# Design review: a minibinder against 2-oxoacid:ferredoxin oxidoreductase subunit gamma

A tryptophan on a beta strand is the most distinctive residue of this site on 2-oxoacid:ferredoxin oxidoreductase subunit gamma. It offers a binder both backbone hydrogen bonding and a broad aromatic surface beside a target helix.

Target sequence: MSDLNVLFAGFGGQGILFSGKVMAYAALMEGKELSWLPSYGPEMRGGTASCSVCISDKAIGSPLVVNPDVLVVMNLPSLEKFENDVVPGGLILIDSSIVHKKVARTDVRVVYVDASRIAEENGLKGAANMVMLGRLFKETGFCSAENLDLGLQKSIPARKANLLESNRKAIALGTES

Starting minibinder, 63 residues: MKKKILYEDGYWKAIIYKYDETSMITNAIYMKKSNGKRKEKFENKTDVEVFEYLIDLFEKLIK

Structure prediction before any mutation:
Amino acid sequence: MSDLNVLFAGFGGQGILFSGKVMAYAALMEGKELSWLPSYGPEMRGGTASCSVCISDKAIGSPLVVNPDVLVVMNLPSLEKFENDVVPGGLILIDSSIVHKKVARTDVRVVYVDASRIAEENGLKGAANMVMLGRLFKETGFCSAENLDLGLQKSIPARKANLLESNRKAIALGTES
Amino acid sequence: MKKKILYEDGYWKAIIYKYDETSMITNAIYMKKSNGKRKEKFENKTDVEVFEYLIDLFEKLIK
Repeated sequence: MSDLNVLFAGFGGQGILFSGKVMAYAALMEGKELSWLPSYGPEMRGGTASCSVCISDKAIGSPLVVNPDVLVVMNLPSLEKFENDVVPGGLILIDSSIVHKKVARTDVRVVYVDASRIAEENGLKGAANMVMLGRLFKETGFCSAENLDLGLQKSIPARKANLLESNRKAIALGTES
Repeated sequence: MKKKILYEDGYWKAIIYKYDETSMITNAIYMKKSNGKRKEKFENKTDVEVFEYLIDLFEKLIK
């Protein structure tokens, strides 16, 4: 398997770092090499967040990623900041409930997911990030379905088991979207 | 940009990258499978268990 470099980006409170953590745990359960780099930037004083996750069959020498294979964005400022960093032939996943801009690049695949609306209509408040993660899973197959669920289980404290079921549903809806 | 190595053995490295002033605090945890040895407390731990420990360590230090 080749390297897979994913950048998640959005506002703080959209669960960007949690999405990266679930993916990271899932990758480790697959036995992959992992880099995990959560980031807050001062240019984003409204609590903007990003998270880079790299999965590889080879040793990772540096966690710093300049040109992601996949960009997952949940707000307009993040799309504007990162859309041109995506490699030619790469993938951009956009929460189209929040971001109404259309990507003009013709050298990447763009997937518009109505993730915030899907989460809201299904009573899954705060789980739009998991809808986006489910679509990323569909598009990339970055792990087995079993290991994605194990990664989710590991990421949620046992006392919050109701969040586990909600997030499972959100991931399934994203995979089907 | 300043970096501080928070943890390192033959398999794992955890780094805090701190940008001064206008600052972004970021941390990186990555696995480097090599012939090196883990620290003794991790000899019988899975990669998931080590990653969990390193996340907890970062969270305690940045708070």

All structures and binding effects here were computed by a model, not measured.

At the start, the binder's third strand paired with target L34 and with that tryptophan, W36. The binder's helix presented V48, F51, E52 and I55 to a neighbouring surface that included target K21, Y25, L28 and K154. Each variant made one swap in the binder and was compared with the incumbent, the best design up to that point.

## The third strand near target W36 and L34

I29Y replaced an isoleucine that lay against target W36 and shared a backbone hydrogen bond with it. With this swap, the binder was predicted to hold the target more loosely. The tyrosine only grazed W36, and the hydrogen bond was gone. Its larger ring probably could not fit while the two strands stayed close enough to pair.

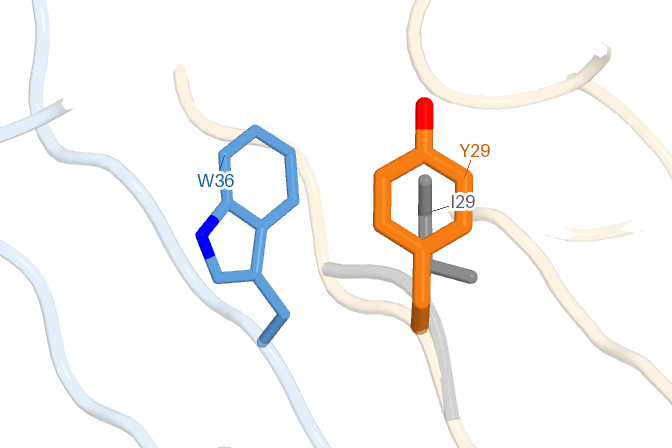
I29Y beside target W36, with the old side chain in gray, the new one in orange and the target in blue. Throughout, dashed lines are the polar contacts of just the one model drawn; the text goes by what most predictions agree on, which may be fewer bonds.

M31L changed a methionine that rested on target E33 and paired with the backbone of target L34. Following the swap, modelled binding was weaker. The leucine kept just a faint contact with L34, suggesting that a shorter, branched side chain sat less easily here than flexible methionine.

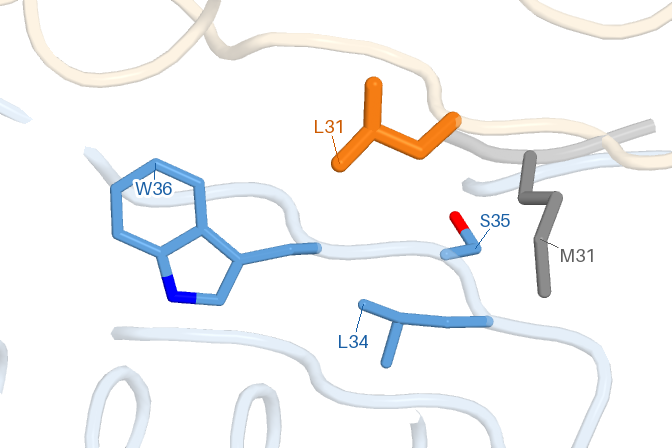
M31L near target L34, S35 and W36, with the old binder superimposed on the new pose.

## The helix, the strand and the adjoining loop

V48A trimmed a helix valine nestled among target Y25, L28, M29 and K154. The variant showed essentially no change in predicted affinity and was not kept. Alanine reached only Y25, and binder E52 lost its own packing against that residue, so these contacts apparently added little in this design.

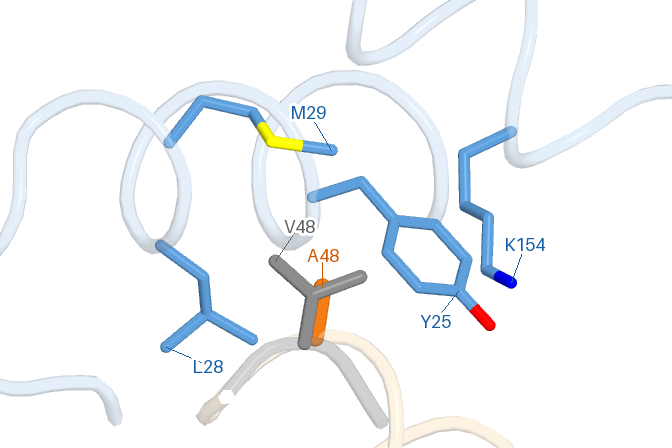
V48A among target Y25, L28, M29 and K154.

K32R exchanged a binder loop lysine that brushed target E33, A59 and I60. The computed outcome was no real change in binding, and the lysine stayed. Arginine still skimmed E33 and I60, consistent with one long, positive side chain standing in for another at the rim.

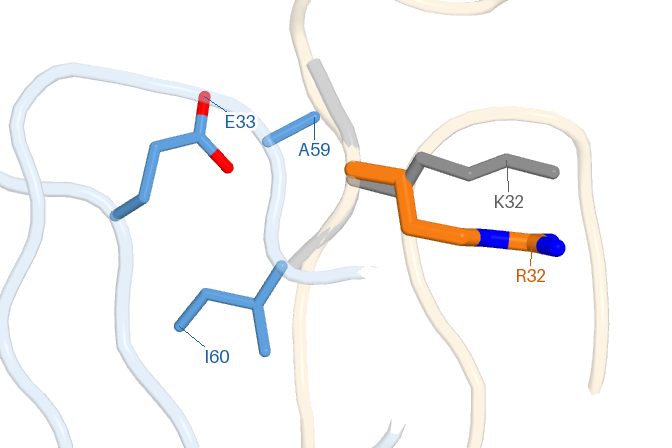
K32R near target E33, A59 and I60.

A28I enlarged a strand alanine that sat against target L37 and P63. For this variant, the predicted strength of binding held about level, leaving the incumbent in place. Isoleucine met the same two residues, so there seemed to be room for nonpolar bulk but no reward for it.

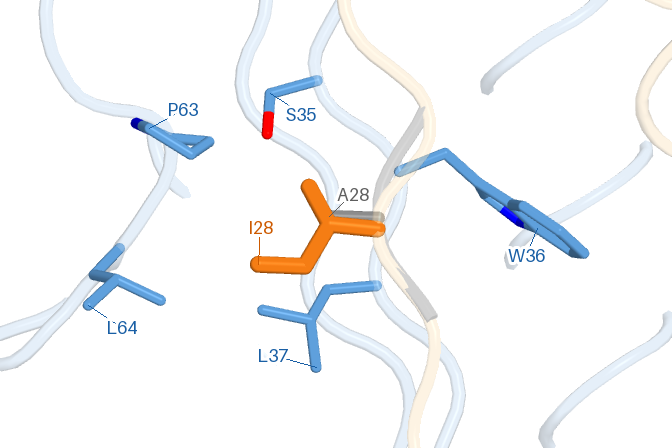
A28I with target L37, P63 and their neighbours.

Y30S removed a strand ring that lay across target S35 and P63. The variant was dropped, as it was predicted to bind worse. Serine made only glancing contact with target L34, S35 and P63. It retained a hydroxyl but probably lacked the reach and flat face that let tyrosine cover a proline.

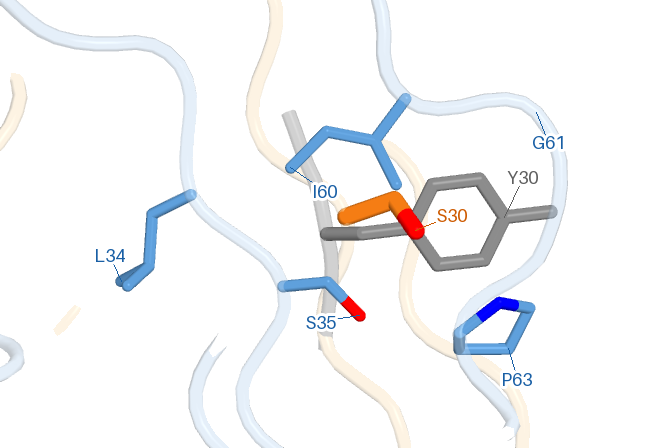
Y30S near target L34, S35 and P63.

I55D put a negative charge in place of a helix isoleucine that touched target K21, Y25 and W36. This binder was expected to bind much like the incumbent and was not adopted. Aspartate stayed against W36 and formed a salt bridge with K21, which may have offset the loss of nonpolar packing.

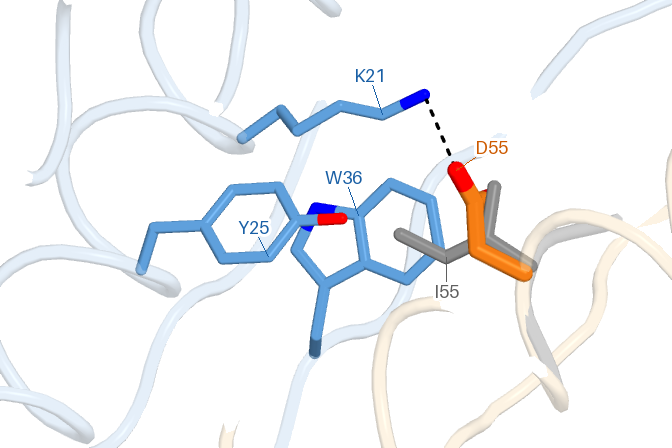
I55D beside target K21, Y25 and W36.

## The loop facing target A59 and I60

K32Y placed an aromatic ring where the binder's lysine had lightly touched target E33, A59 and I60. Following this swap, the binder was predicted to bind more weakly. Tyrosine made marginal contact with target L34 and I60. Since arginine had been tolerated, the position may prefer a flexible, positive side chain, though such light contacts are thin evidence.

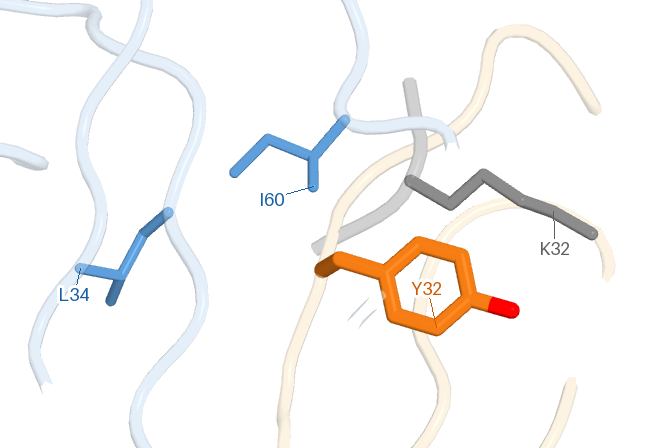
K32Y near target L34 and I60, with the old binder superimposed on the new pose.

K33N shortened the next loop lysine, which grazed target E33 and A59. The variant showed a gain in predicted affinity and became the incumbent. Asparagine only brushed A59, and binder W12 came off target L28, so the contacts did not explain the gain.

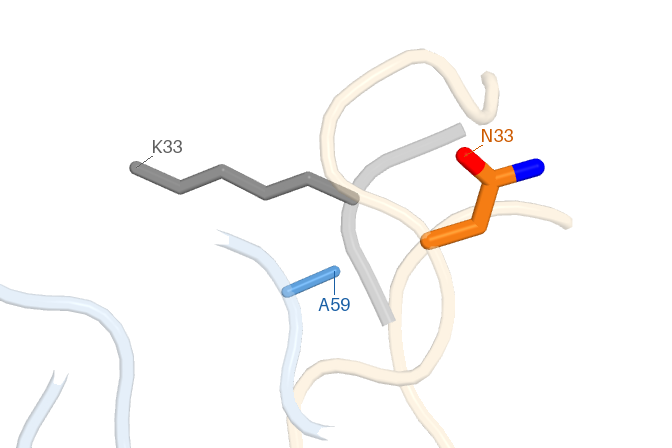
K33N near target A59, with the old binder superimposed on the new pose.

## The helix tip and the strand along target L37 to P42

L61A cut back a leucine near the end of the binder's helix that had no consistent contact with the target. The outcome was a gain in modelled binding, and L61A was carried forward with K33N.

Alanine made no lasting contact either, but the binder shifted on the target. The backbone hydrogen bond to target Y40 passed from binder I25 to T26, which left target L37. Binder M24 moved from target Y40 to P42, and binder W12 returned to target L28. The effect was presumably indirect, perhaps through the way the helix settled against the binder's own sheet.

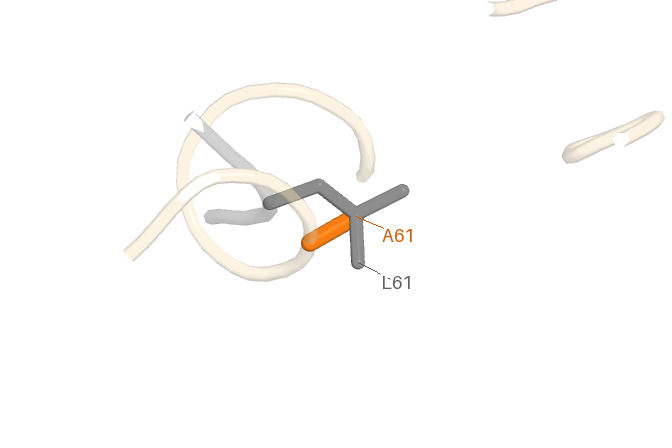
L61A on the binder's helix, with no target residue close enough to draw.

A28R replaced an alanine that now lay against target P38 and hydrogen bonded to its backbone. For this variant, the computed strength of binding shrank. Arginine instead touched target L37 and bonded to the backbone of target P63. Binder I55 gained contact with target K21, but binder N33 lost its hold on target A59 and I60. Given the earlier tolerance of isoleucine, arginine's length or charge may have disturbed the strand and loop.

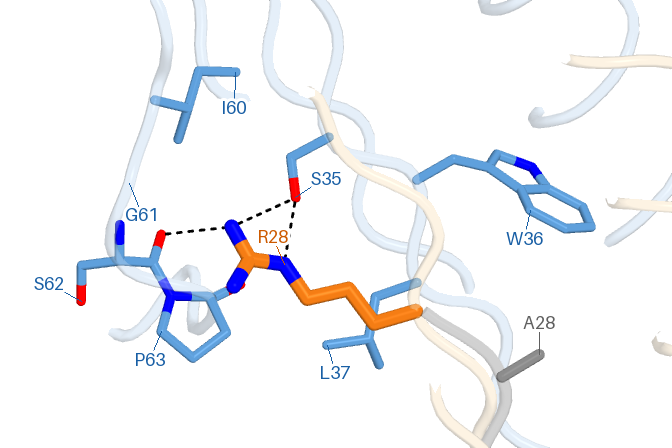
A28R among target L37, I60, P63 and nearby residues.

M24N put a short amide in place of the strand methionine resting on target P42. The variant was set aside, with worse predicted binding. Asparagine only skimmed target Y40 and G41, and the binder shifted again. The Y40 backbone bond reverted to binder I25, and binder T26 picked up target L37 and S39, while binder N27 and A28 lost their bonds to target S39 and P38, respectively. Methionine's nonpolar reach had probably helped seat this end of the strand.

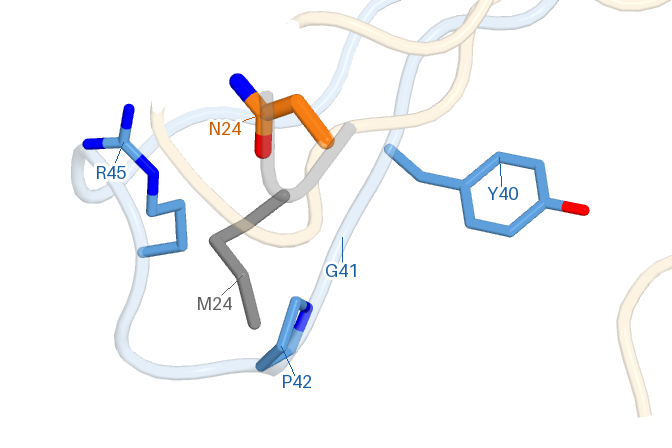
M24N near target Y40, G41, P42 and R45.

N27G removed the side chain of a strand asparagine that hydrogen bonded to target S39. This binder was predicted to hold the target more tightly, and N27G joined K33N and L61A in the incumbent.

Glycine formed a backbone hydrogen bond with target P38 as the binder repositioned. Binder I25 paired with target Y40 and binder I29 with target W36, replacing the backbone bonds made by binder T26 and A28. Binder A28 settled against target P63, while binder M24 left target P42. Glycine usually costs a strand some stability, but here its freedom may have allowed a longer run of pairing past the target's proline.

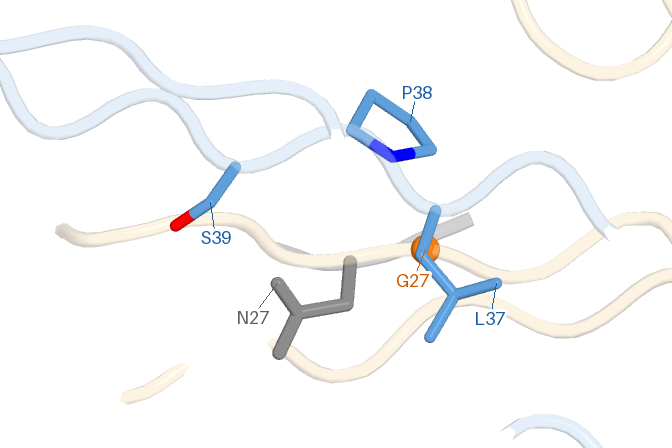
N27G opposite target L37, P38 and S39.

## The patch around target E33 and L28

M31R introduced a positive charge at the methionine that leaned on target E33 and paired with target L34. Following the swap, predicted binding was weaker. Arginine kept both contacts and added a salt bridge to E33, and binder N33 gained contact with target A59 and G61. However, binder S34 lost its hydrogen bond to E33. The exposed salt bridge may have been a poor trade, and with leucine also disfavored, the position seemed to suit an unbranched, uncharged chain.

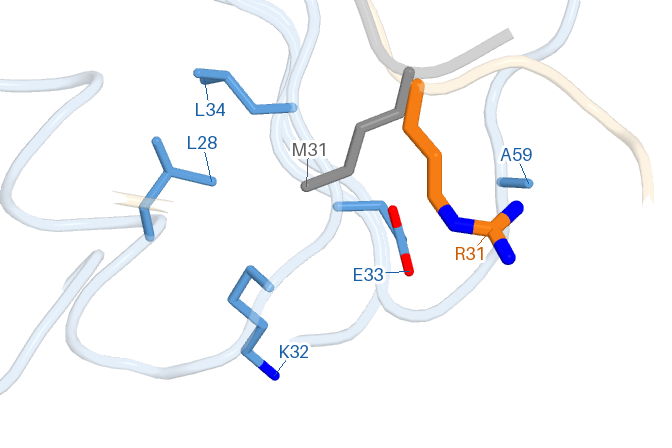
M31R beside target E33, L34 and their neighbours.

V48I added one carbon to the valine surrounded by target Y25, L28, M29 and K154. The variant showed a loss in computed affinity. Isoleucine touched the same residues, while binder S34 again lost its bond to target E33. As alanine had been tolerated in the starting design, this spot may accept less bulk more readily than more.

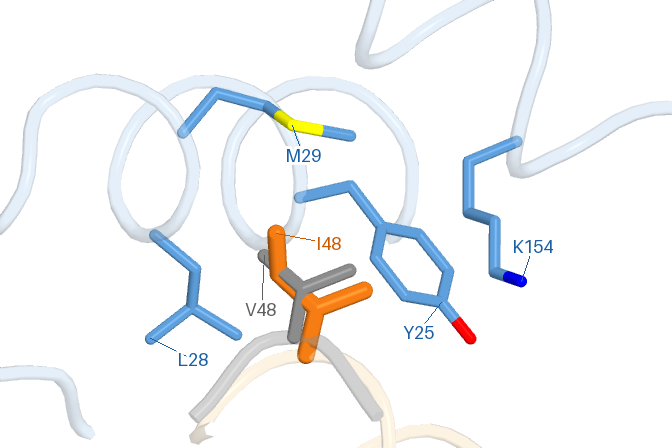
V48I among target Y25, L28, M29 and K154.

## Acidic residues of the helix and a loop

E59S removed a helix glutamate that formed a salt bridge with target K21. The outcome was a large loss of predicted binding. The binder could no longer be placed reliably, so no new contacts could be read. Serine is short and neutral, and the missing charge pair was the likely cause.

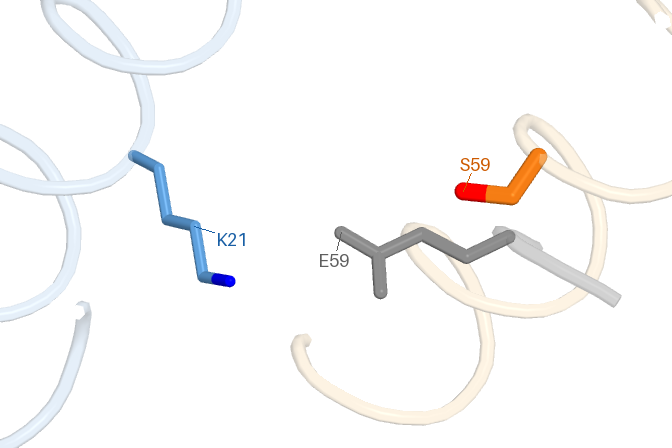
E59S with target K21.

E21S changed a binder loop glutamate that had no persistent contact with the target. For this variant, the predicted strength of binding fell sharply. Serine also found no steady partner, and binder S34 lost its hydrogen bond to target E33. That alone hardly explained so large a fall, which may have involved the binder's own fold or charge.

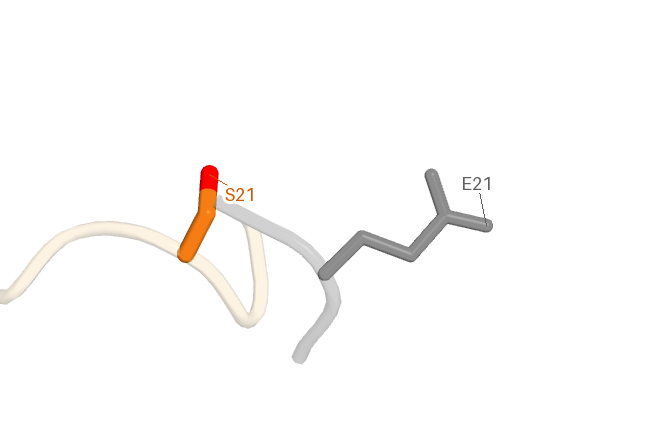
E21S with the old binder superimposed on the new pose and no target residue close enough to draw.

## The helix face over target W36

F51I replaced a phenylalanine that contacted target A24, Y25, L28, L34 and W36. The variant was dropped, being predicted to bind far worse. No dependable arrangement of the complex emerged. The ring had spanned the target's helix and strand, a gap that a shorter, branched side chain probably could not fill, however hydrophobic.

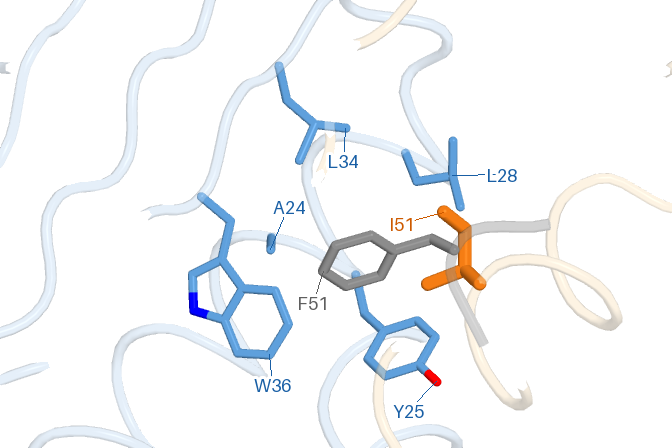
F51I with target A24, Y25, L28, L34 and W36.

F58K put a lysine in place of the phenylalanine lying against target W36 and P38. This binder was predicted to hold the target far more loosely, and its position became uncertain. The likely cost was twofold: the loss of a ring suited to tryptophan and proline, and the arrival of a charge on a nonpolar surface.

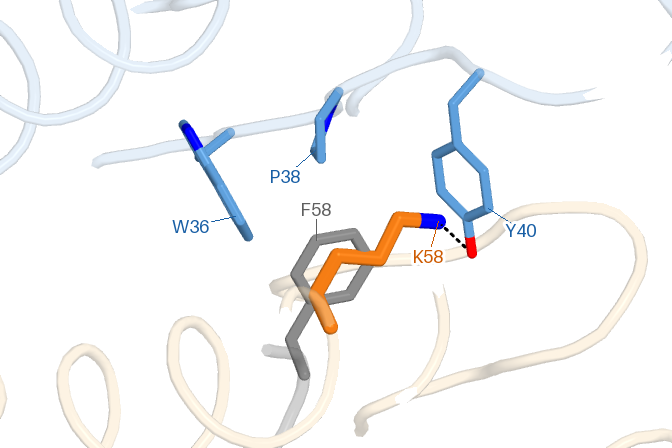
F58K with target W36, P38 and Y40.

## The interface as a whole

The best design was K33N+L61A+N27G, whose predicted binding was far better than that of the start.

Final sequence: MKKKILYEDGYWKAIIYKYDETSMITGAIYMKNSNGKRKEKFENKTDVEVFEYLIDLFEKAIK

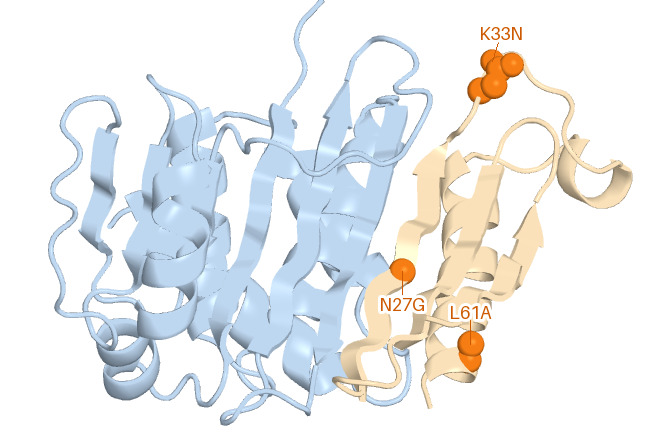
The final complex, with the target in pale blue, the binder in pale orange and the side chains that differ from the start as orange spheres.

The predictions favored a binder strand that paired with target Y40, P38, W36 and L34 through binder positions 25, 27, 29 and 31. Along it, they preferred methionine at 24 and 31, glycine at 27, isoleucine at 29 and tyrosine at 30. Position 28 accepted alanine or, in the starting design, isoleucine. Asparagine at 33 and alanine at 61 were also favored, although their own contacts did not show why.

On the binder's helix, the predictions favored aromatic rings at 51 and 58 against target W36, and glutamate at 59 opposite target K21. Position 48 suited a side chain no larger than valine, while 55 took either isoleucine or aspartate in the starting design. The swaps to avoid most were those that removed either ring or the glutamates at binder 59 and 21. Smaller predicted penalties followed arginine at 28 or 31, leucine at 31, tyrosine at 29 or 32, and short polar residues at 24 or 30.